# Mutating a minibinder against a Nostocales GOLD domain-containing protein

The target is a GOLD domain-containing protein from Nostocales.

Target sequence: MTSLNHRPIKTLAQGKSIQLSEKHVKTDKFFIHKTLRDGGRIRFKVRYSAELTDFCLLEIILMNAQTETQIASMTIPNGGSTIKVQEQEQEFSIWESGDYYFLFKMSSPSGTFLIEEYHLYWLIS

Starting binder sequence: SRILRYAIEFLRQLPFPEDVRHKKPGIERFIRRNADSPEEAERLIRELRENTPQIIAQLERQQ

Predicted structure:
């Protein structure tokens, strides 16, 4: 028996079809309710493609919406080319209830990323 | 530095050692564009070039 087939998942945020070109994109806010019993571990997954003329970092930043502070980030380096669909994931630690949003950024005007899908979810214990 | 770390991370993940030569010019442009000063950029590029043999050797071992 695999533990993944047994564990429930709660989606905290998701989105699709975000086009990122020469500036950042800010998502709508979403609320996260945390209890002390949760352990604070949350998983972020992204699926994206790109058409880039040069090397570029894709930065994905989880922001506290009230304080406008960075909570967590994922930074993905990409070469200057047509990039077929890539998937990346990372665990984030979030200890406080509140409103959050994602900020998607590129490090230079090197073309376009398409964020095909992203999910922020919580493994319920 | 953060920008050099991401550049090296990218090179270490390339499928073939010969790709390092093809990808380095773009990375050097990225460093020049994103460093705090031209002097910092040249320092980071020098450090990147110093790391290149080790990166190539690592990729060769993964073949």

All structures and binding effects here are computed predictions, not measurements.

## Step 1: I27Q

The predicted consequence of I27Q is greatly weakened binding. In the starting design, I27 on binder helix 2 rests against the target's F55, whereas the variant cannot be placed on the target with confidence. A polar amide is probably a poor substitute for hydrocarbon beside an aromatic ring. The starting sequence remains the working design.

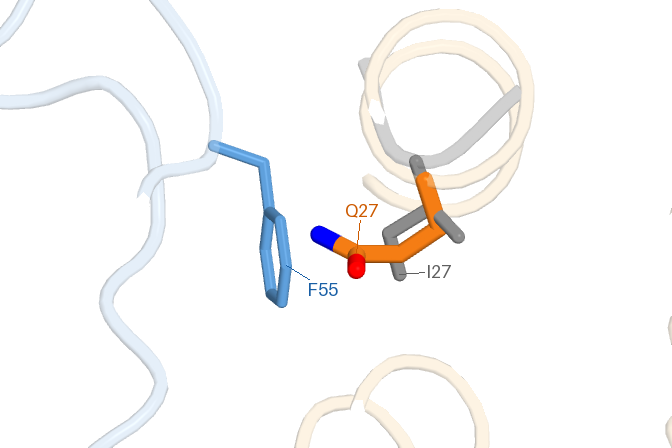
I27Q is laid onto the earlier pose, with the old side chain gray, the new one orange and target F55 blue. Here and below, any dashes link polar atoms that lie close in one sampled model; the text goes by what most predictions agree on, which may be fewer bonds.

## Step 2: R29K

The R29K variant is predicted to bind the target worse. R29, on helix 2, forms a salt bridge with target D54. Lysine keeps the positive charge, yet no reliable pose emerges. This suggests that arginine's reach, or its ability to hydrogen-bond to both carboxylate oxygens, matters too. R29 stays.

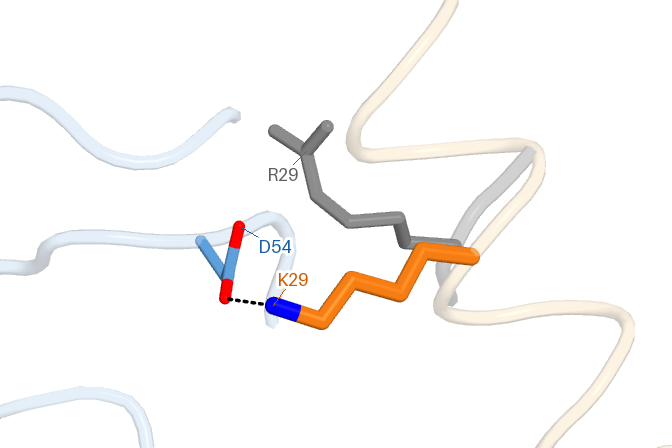
R29K is shown beside target D54.

## Step 3: F10M

F10M is computed to be strongly unfavorable for binding. F10, on helix 1, lies against target F55, P77, N78 and G79, and with methionine the binder's placement becomes uncertain. Both side chains are hydrophobic, but a flexible chain may not cover this patch as a flat, rigid ring does. The mutation is dropped.

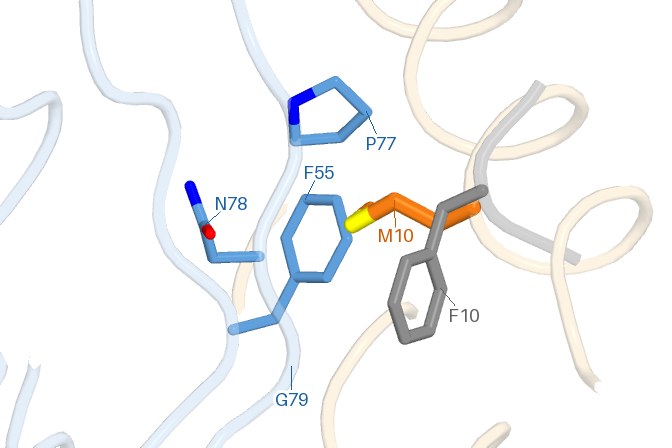
F10M is overlaid on the earlier pose, among target F55, P77, N78 and G79.

## Step 4: K23Q

K23Q results in stronger predicted binding. On helix 2, K23 only grazes target G80 and S81, and Q23 touches G79 and G80 just as lightly, so the contacts do not explain the gain. A neutral amide may suit the exposed backbone of this loop better than a charged amine. K23Q joins the working design.

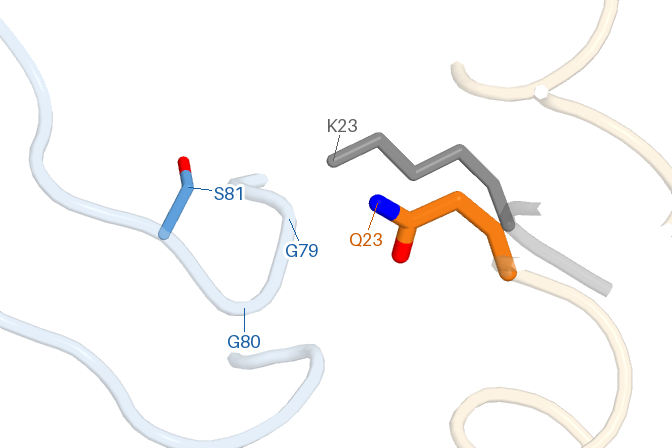
K23Q is shown near target G79, G80 and S81.

## Step 5: I27L and F30I

The variant with I27L and F30I is expected to bind far worse. Both original helix 2 residues contact target F55, and F30 also reaches target L57. The double mutant has no dependable pose although both positions stay hydrophobic, which suggests that shape matters. This step cannot apportion the loss, and neither mutation is kept.

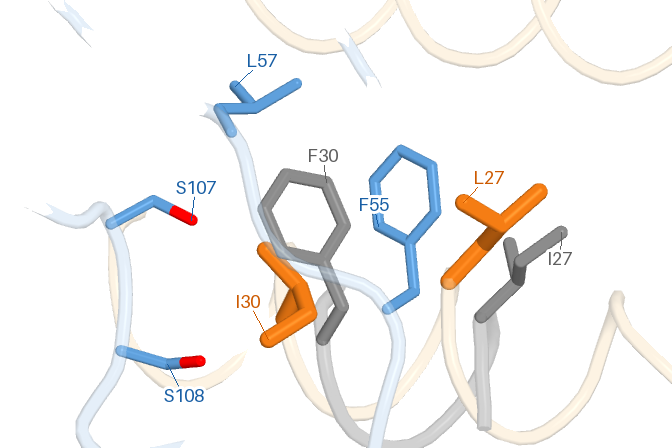
I27L and F30I appear with target F55, L57, S107 and S108.

## Step 6: R29S

R29S is unfavorable for predicted binding. Serine is short and uncharged, so it cannot reproduce the salt bridge from R29 to target D54. Losing that pair is the likely cause, although the variant's placement is too uncertain to confirm it. The working design keeps arginine.

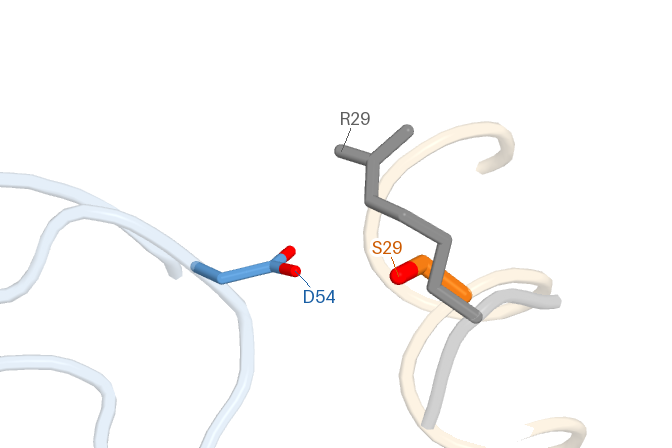
R29S is shown with target D54.

## Step 7: G26Y

The modelled effect of G26Y is weaker binding. G26, on helix 2, only brushes target D54 and F55. Tyrosine settles against D54, while binder F30 gains contact with target S107 and binder R33 loses its packing on target S108. The added side chain may shift how the helix sits, at a cost the new contacts do not repay. Glycine stays.

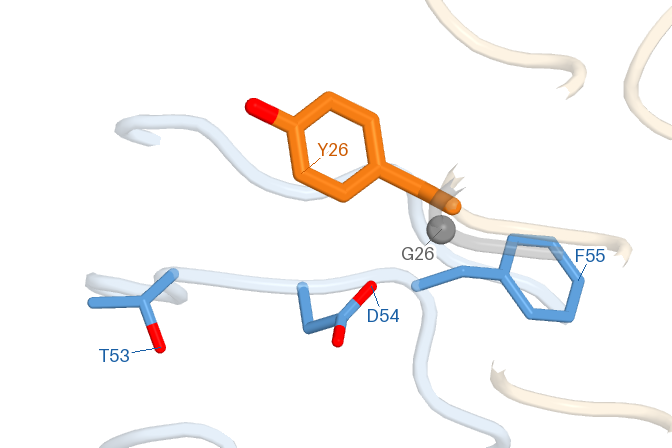
G26Y appears alongside target T53, D54 and F55.

## Step 8: Y6E

The Y6E variant is predicted to bind less well. Y6, on helix 1, covers the target's strand residues L57 and T75, whereas glutamate merely skims T75 and P77. Binder Q23 gains a hydrogen bond to the backbone of target G80, but this apparently cannot offset trading a ring for a charge beside leucine. Y6 is retained.

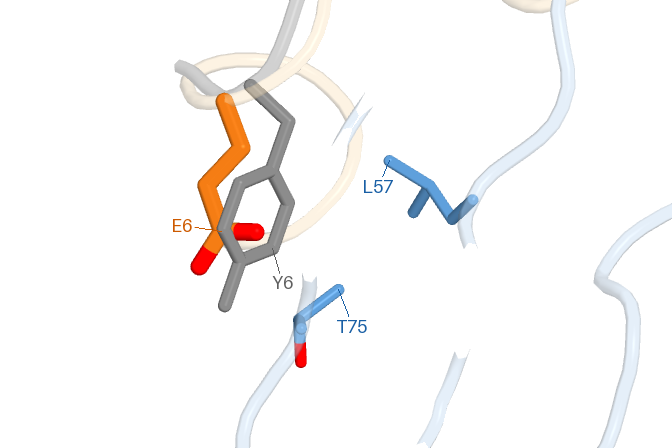
Y6E is shown with target L57 and T75.

## Step 9: F30R

F30R is highly unfavorable for modelled binding. F30 sits on target F55 and L57, and the arginine variant finds no convincing pose. Those two nonpolar side chains probably offer too little compensation for stripping water from a charged group. The working design is unchanged.

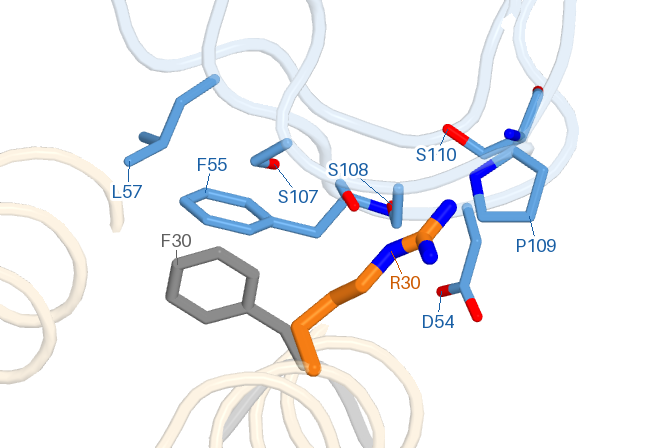
F30R is laid onto the earlier pose, near target D54, F55, L57 and S107 to S110.

## Step 10: A7I

A7I leads to strengthened binding in the prediction. On helix 1, A7 hardly reaches target F55, while the larger isoleucine packs against it. Binder Q23 also gains packing on target G79 and a hydrogen bond to the G80 backbone. Filling the space beside the F55 ring plausibly buries more nonpolar surface, and the loop contacts may help too. A7I is carried forward with K23Q.

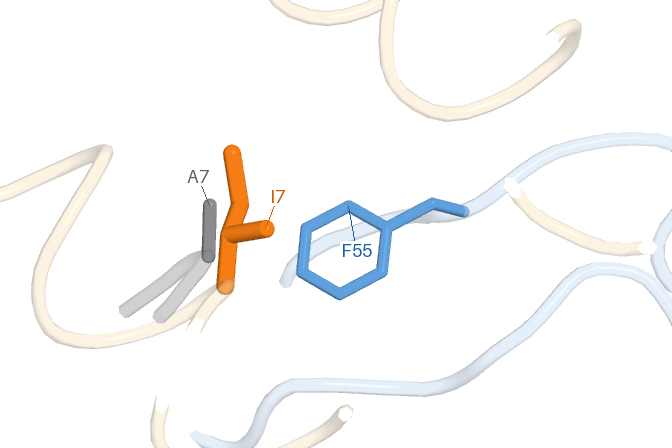
A7I is shown next to target F55.

## Step 11: F10M and Q23H

The variant combining F10M and Q23H is computed to bind much worse. Beforehand, F10 covers target F55 and P77 to G79, while Q23 contacts G79 and hydrogen-bonds to the G80 backbone. Afterward, no pose is trustworthy. F10M alone is very costly in step 3 and could account for this loss, leaving histidine's effect unknown. Both mutations are discarded.

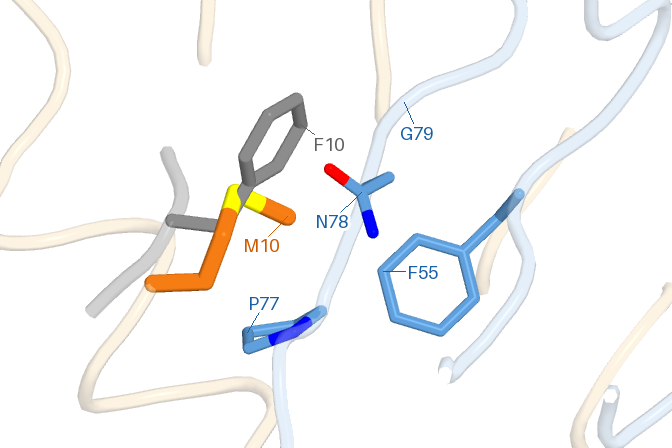
F10M, one of the two mutations, appears with target F55, P77, N78 and G79.

## Step 12: F30A

F30A is predicted to be unfavorable for binding. Alanine keeps the contact with target F55 but no longer reaches L57. Binder Y6 also loses L57, and Q23 loses its packing and hydrogen bond at target G79 and G80. Binder N34 gains packing and a backbone hydrogen bond at target S107. The F30 ring thus seems to influence how the whole binder sits, and it is kept.

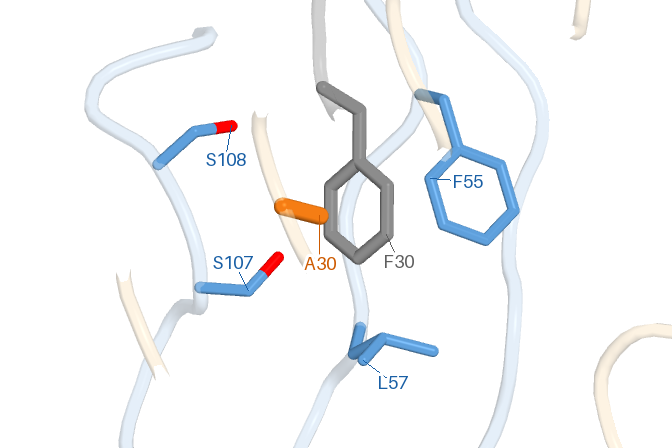
F30A is shown among target F55, L57, S107 and S108.

## Step 13: F30I

The expected consequence of F30I is sharply weakened binding. Isoleucine retains contact with target F55 and L57 and adds S107, yet Y6 and Q23 lose the same contacts as in step 12. The contacts do not readily explain why it fares worse than alanine, though its branching near the backbone may fit awkwardly in this helix. F30I may also suffice to explain step 5, and it is again left out.

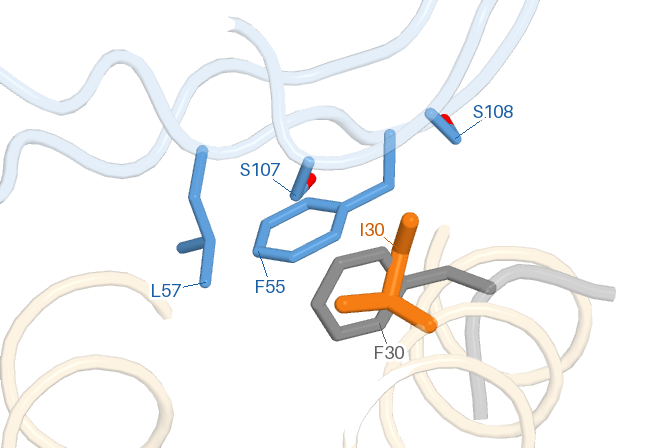
F30I appears with target F55, L57, S107 and S108.

## Step 14: R33Y and Q62R

The variant with R33Y and Q62R is predicted to bind the target better. R33, on helix 2, forms a salt bridge with target D54 in the starting design, but by now only grazes D54, S108 and P109. Tyrosine lies against S108 and P109, and binder N34 gains a hydrogen bond to the backbone of target S107. Position 62, on helix 3, makes no lasting target contact before or after.

Aromatic rings often pack well on proline, so R33Y is the likelier contributor, but neither mutation is tested alone. Both enter the working design.

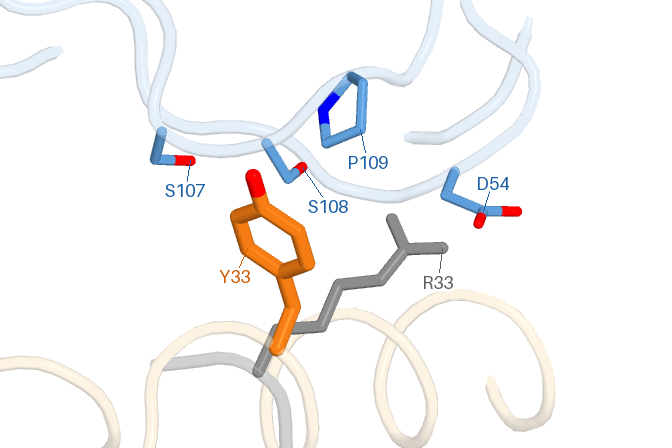
R33Y is shown with target D54, S107, S108 and P109.

## Step 15: R29L and Y33E

Together, R29L and Y33E are very unfavorable for predicted binding. They remove the arginine paired with target D54 and the ring lying on target S108 and P109, and the binder's position becomes uncertain. Glutamate might also repel D54. The two effects cannot be separated here, and neither mutation is adopted.

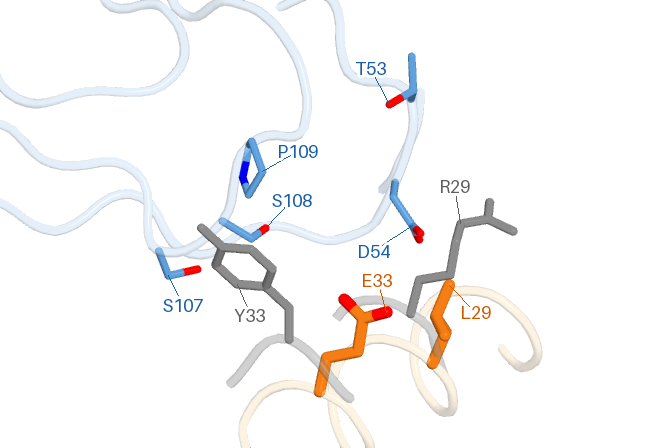
R29L and Y33E appear near target T53, D54, S107, S108 and P109.

## Step 16: G26N

The computed result of G26N is much weaker binding. G26 lies just within reach of target D54 and F55, and asparagine leaves no well-defined pose. With step 7, this suggests that having no side chain lets helix 2 approach the target closely. Size alone is not the explanation, since the larger tyrosine costs less in that earlier design. G26 remains.

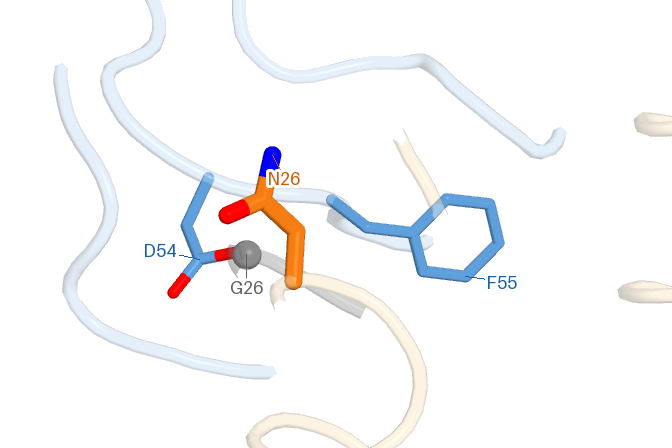
G26N is shown beside target D54 and F55.

## Step 17: R29F

The R29F variant is expected to bind the target far worse. The charged partner of target D54 gives way to a nonpolar ring, and the complex cannot be modelled with confidence. Phenylalanine probably both forfeits the salt bridge and crowds a carboxylate that needs water or hydrogen-bond donors. R29 is kept.

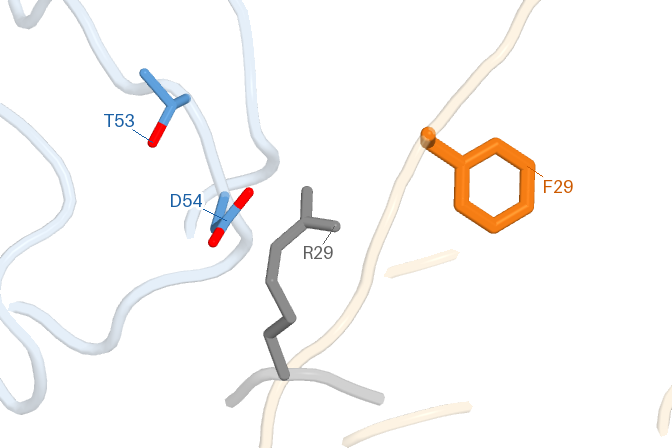
R29F is overlaid on the earlier pose, next to target T53 and D54.

## Step 18: F10Y

F10Y is unfavorable for modelled binding. In the working design, F10 contacts target F55, P77 and G79, and tyrosine keeps all three while adding N78. The contacts therefore do not explain the loss. One possibility is that the hydroxyl becomes partly buried without a good hydrogen-bond partner. Phenylalanine stays.

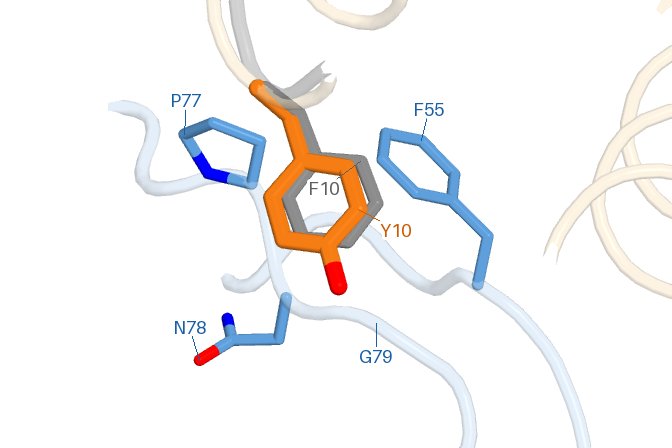
F10Y is shown among target F55, P77, N78 and G79.

## The resulting design

The best design overall carries A7I, K23Q, R33Y and Q62R. It is predicted to bind far better than the starting design, and its interface is modelled with confidence.

Final binder sequence: SRILRYIIEFLRQLPFPEDVRHQKPGIERFIRYNADSPEEAERLIRELRENTPQIIAQLERRQ

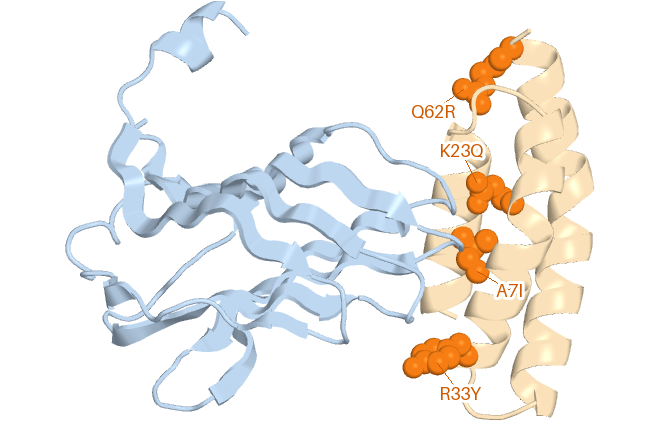
The final complex shows the target in pale blue and the binder in pale orange, with the side chains changed by A7I, K23Q, R33Y and Q62R as orange spheres.

## What this target wants from a binder

The predictions favor a closely fitted hydrophobic cluster around target F55, supplied by binder I7, F10, I27 and F30, with Y6 extending it over target L57 and T75. Isoleucine is preferred to alanine at position 7. Positions 10 and 30 favor phenylalanine over every replacement tried, including hydrophobic ones.

Around this cluster, the favored side chains match the target's loops. Binder R29 pairs with target D54, while the amides of binder Q23 and N34 hydrogen-bond to the backbone at target G80 and S107, respectively. Binder Y33 lies on target S108 and P109, although its predicted benefit is seen only together with Q62R.

The predictions argue against glutamine at binder position 27, glutamate at 6 and arginine at 30, all of which bring strongly polar groups to nonpolar surface. They also discourage adding a side chain at G26 or replacing R29, even with lysine. Extra contacts alone are a poor guide, since F30I and F10Y each touch more target residues than the side chain they replace, yet both lower predicted binding.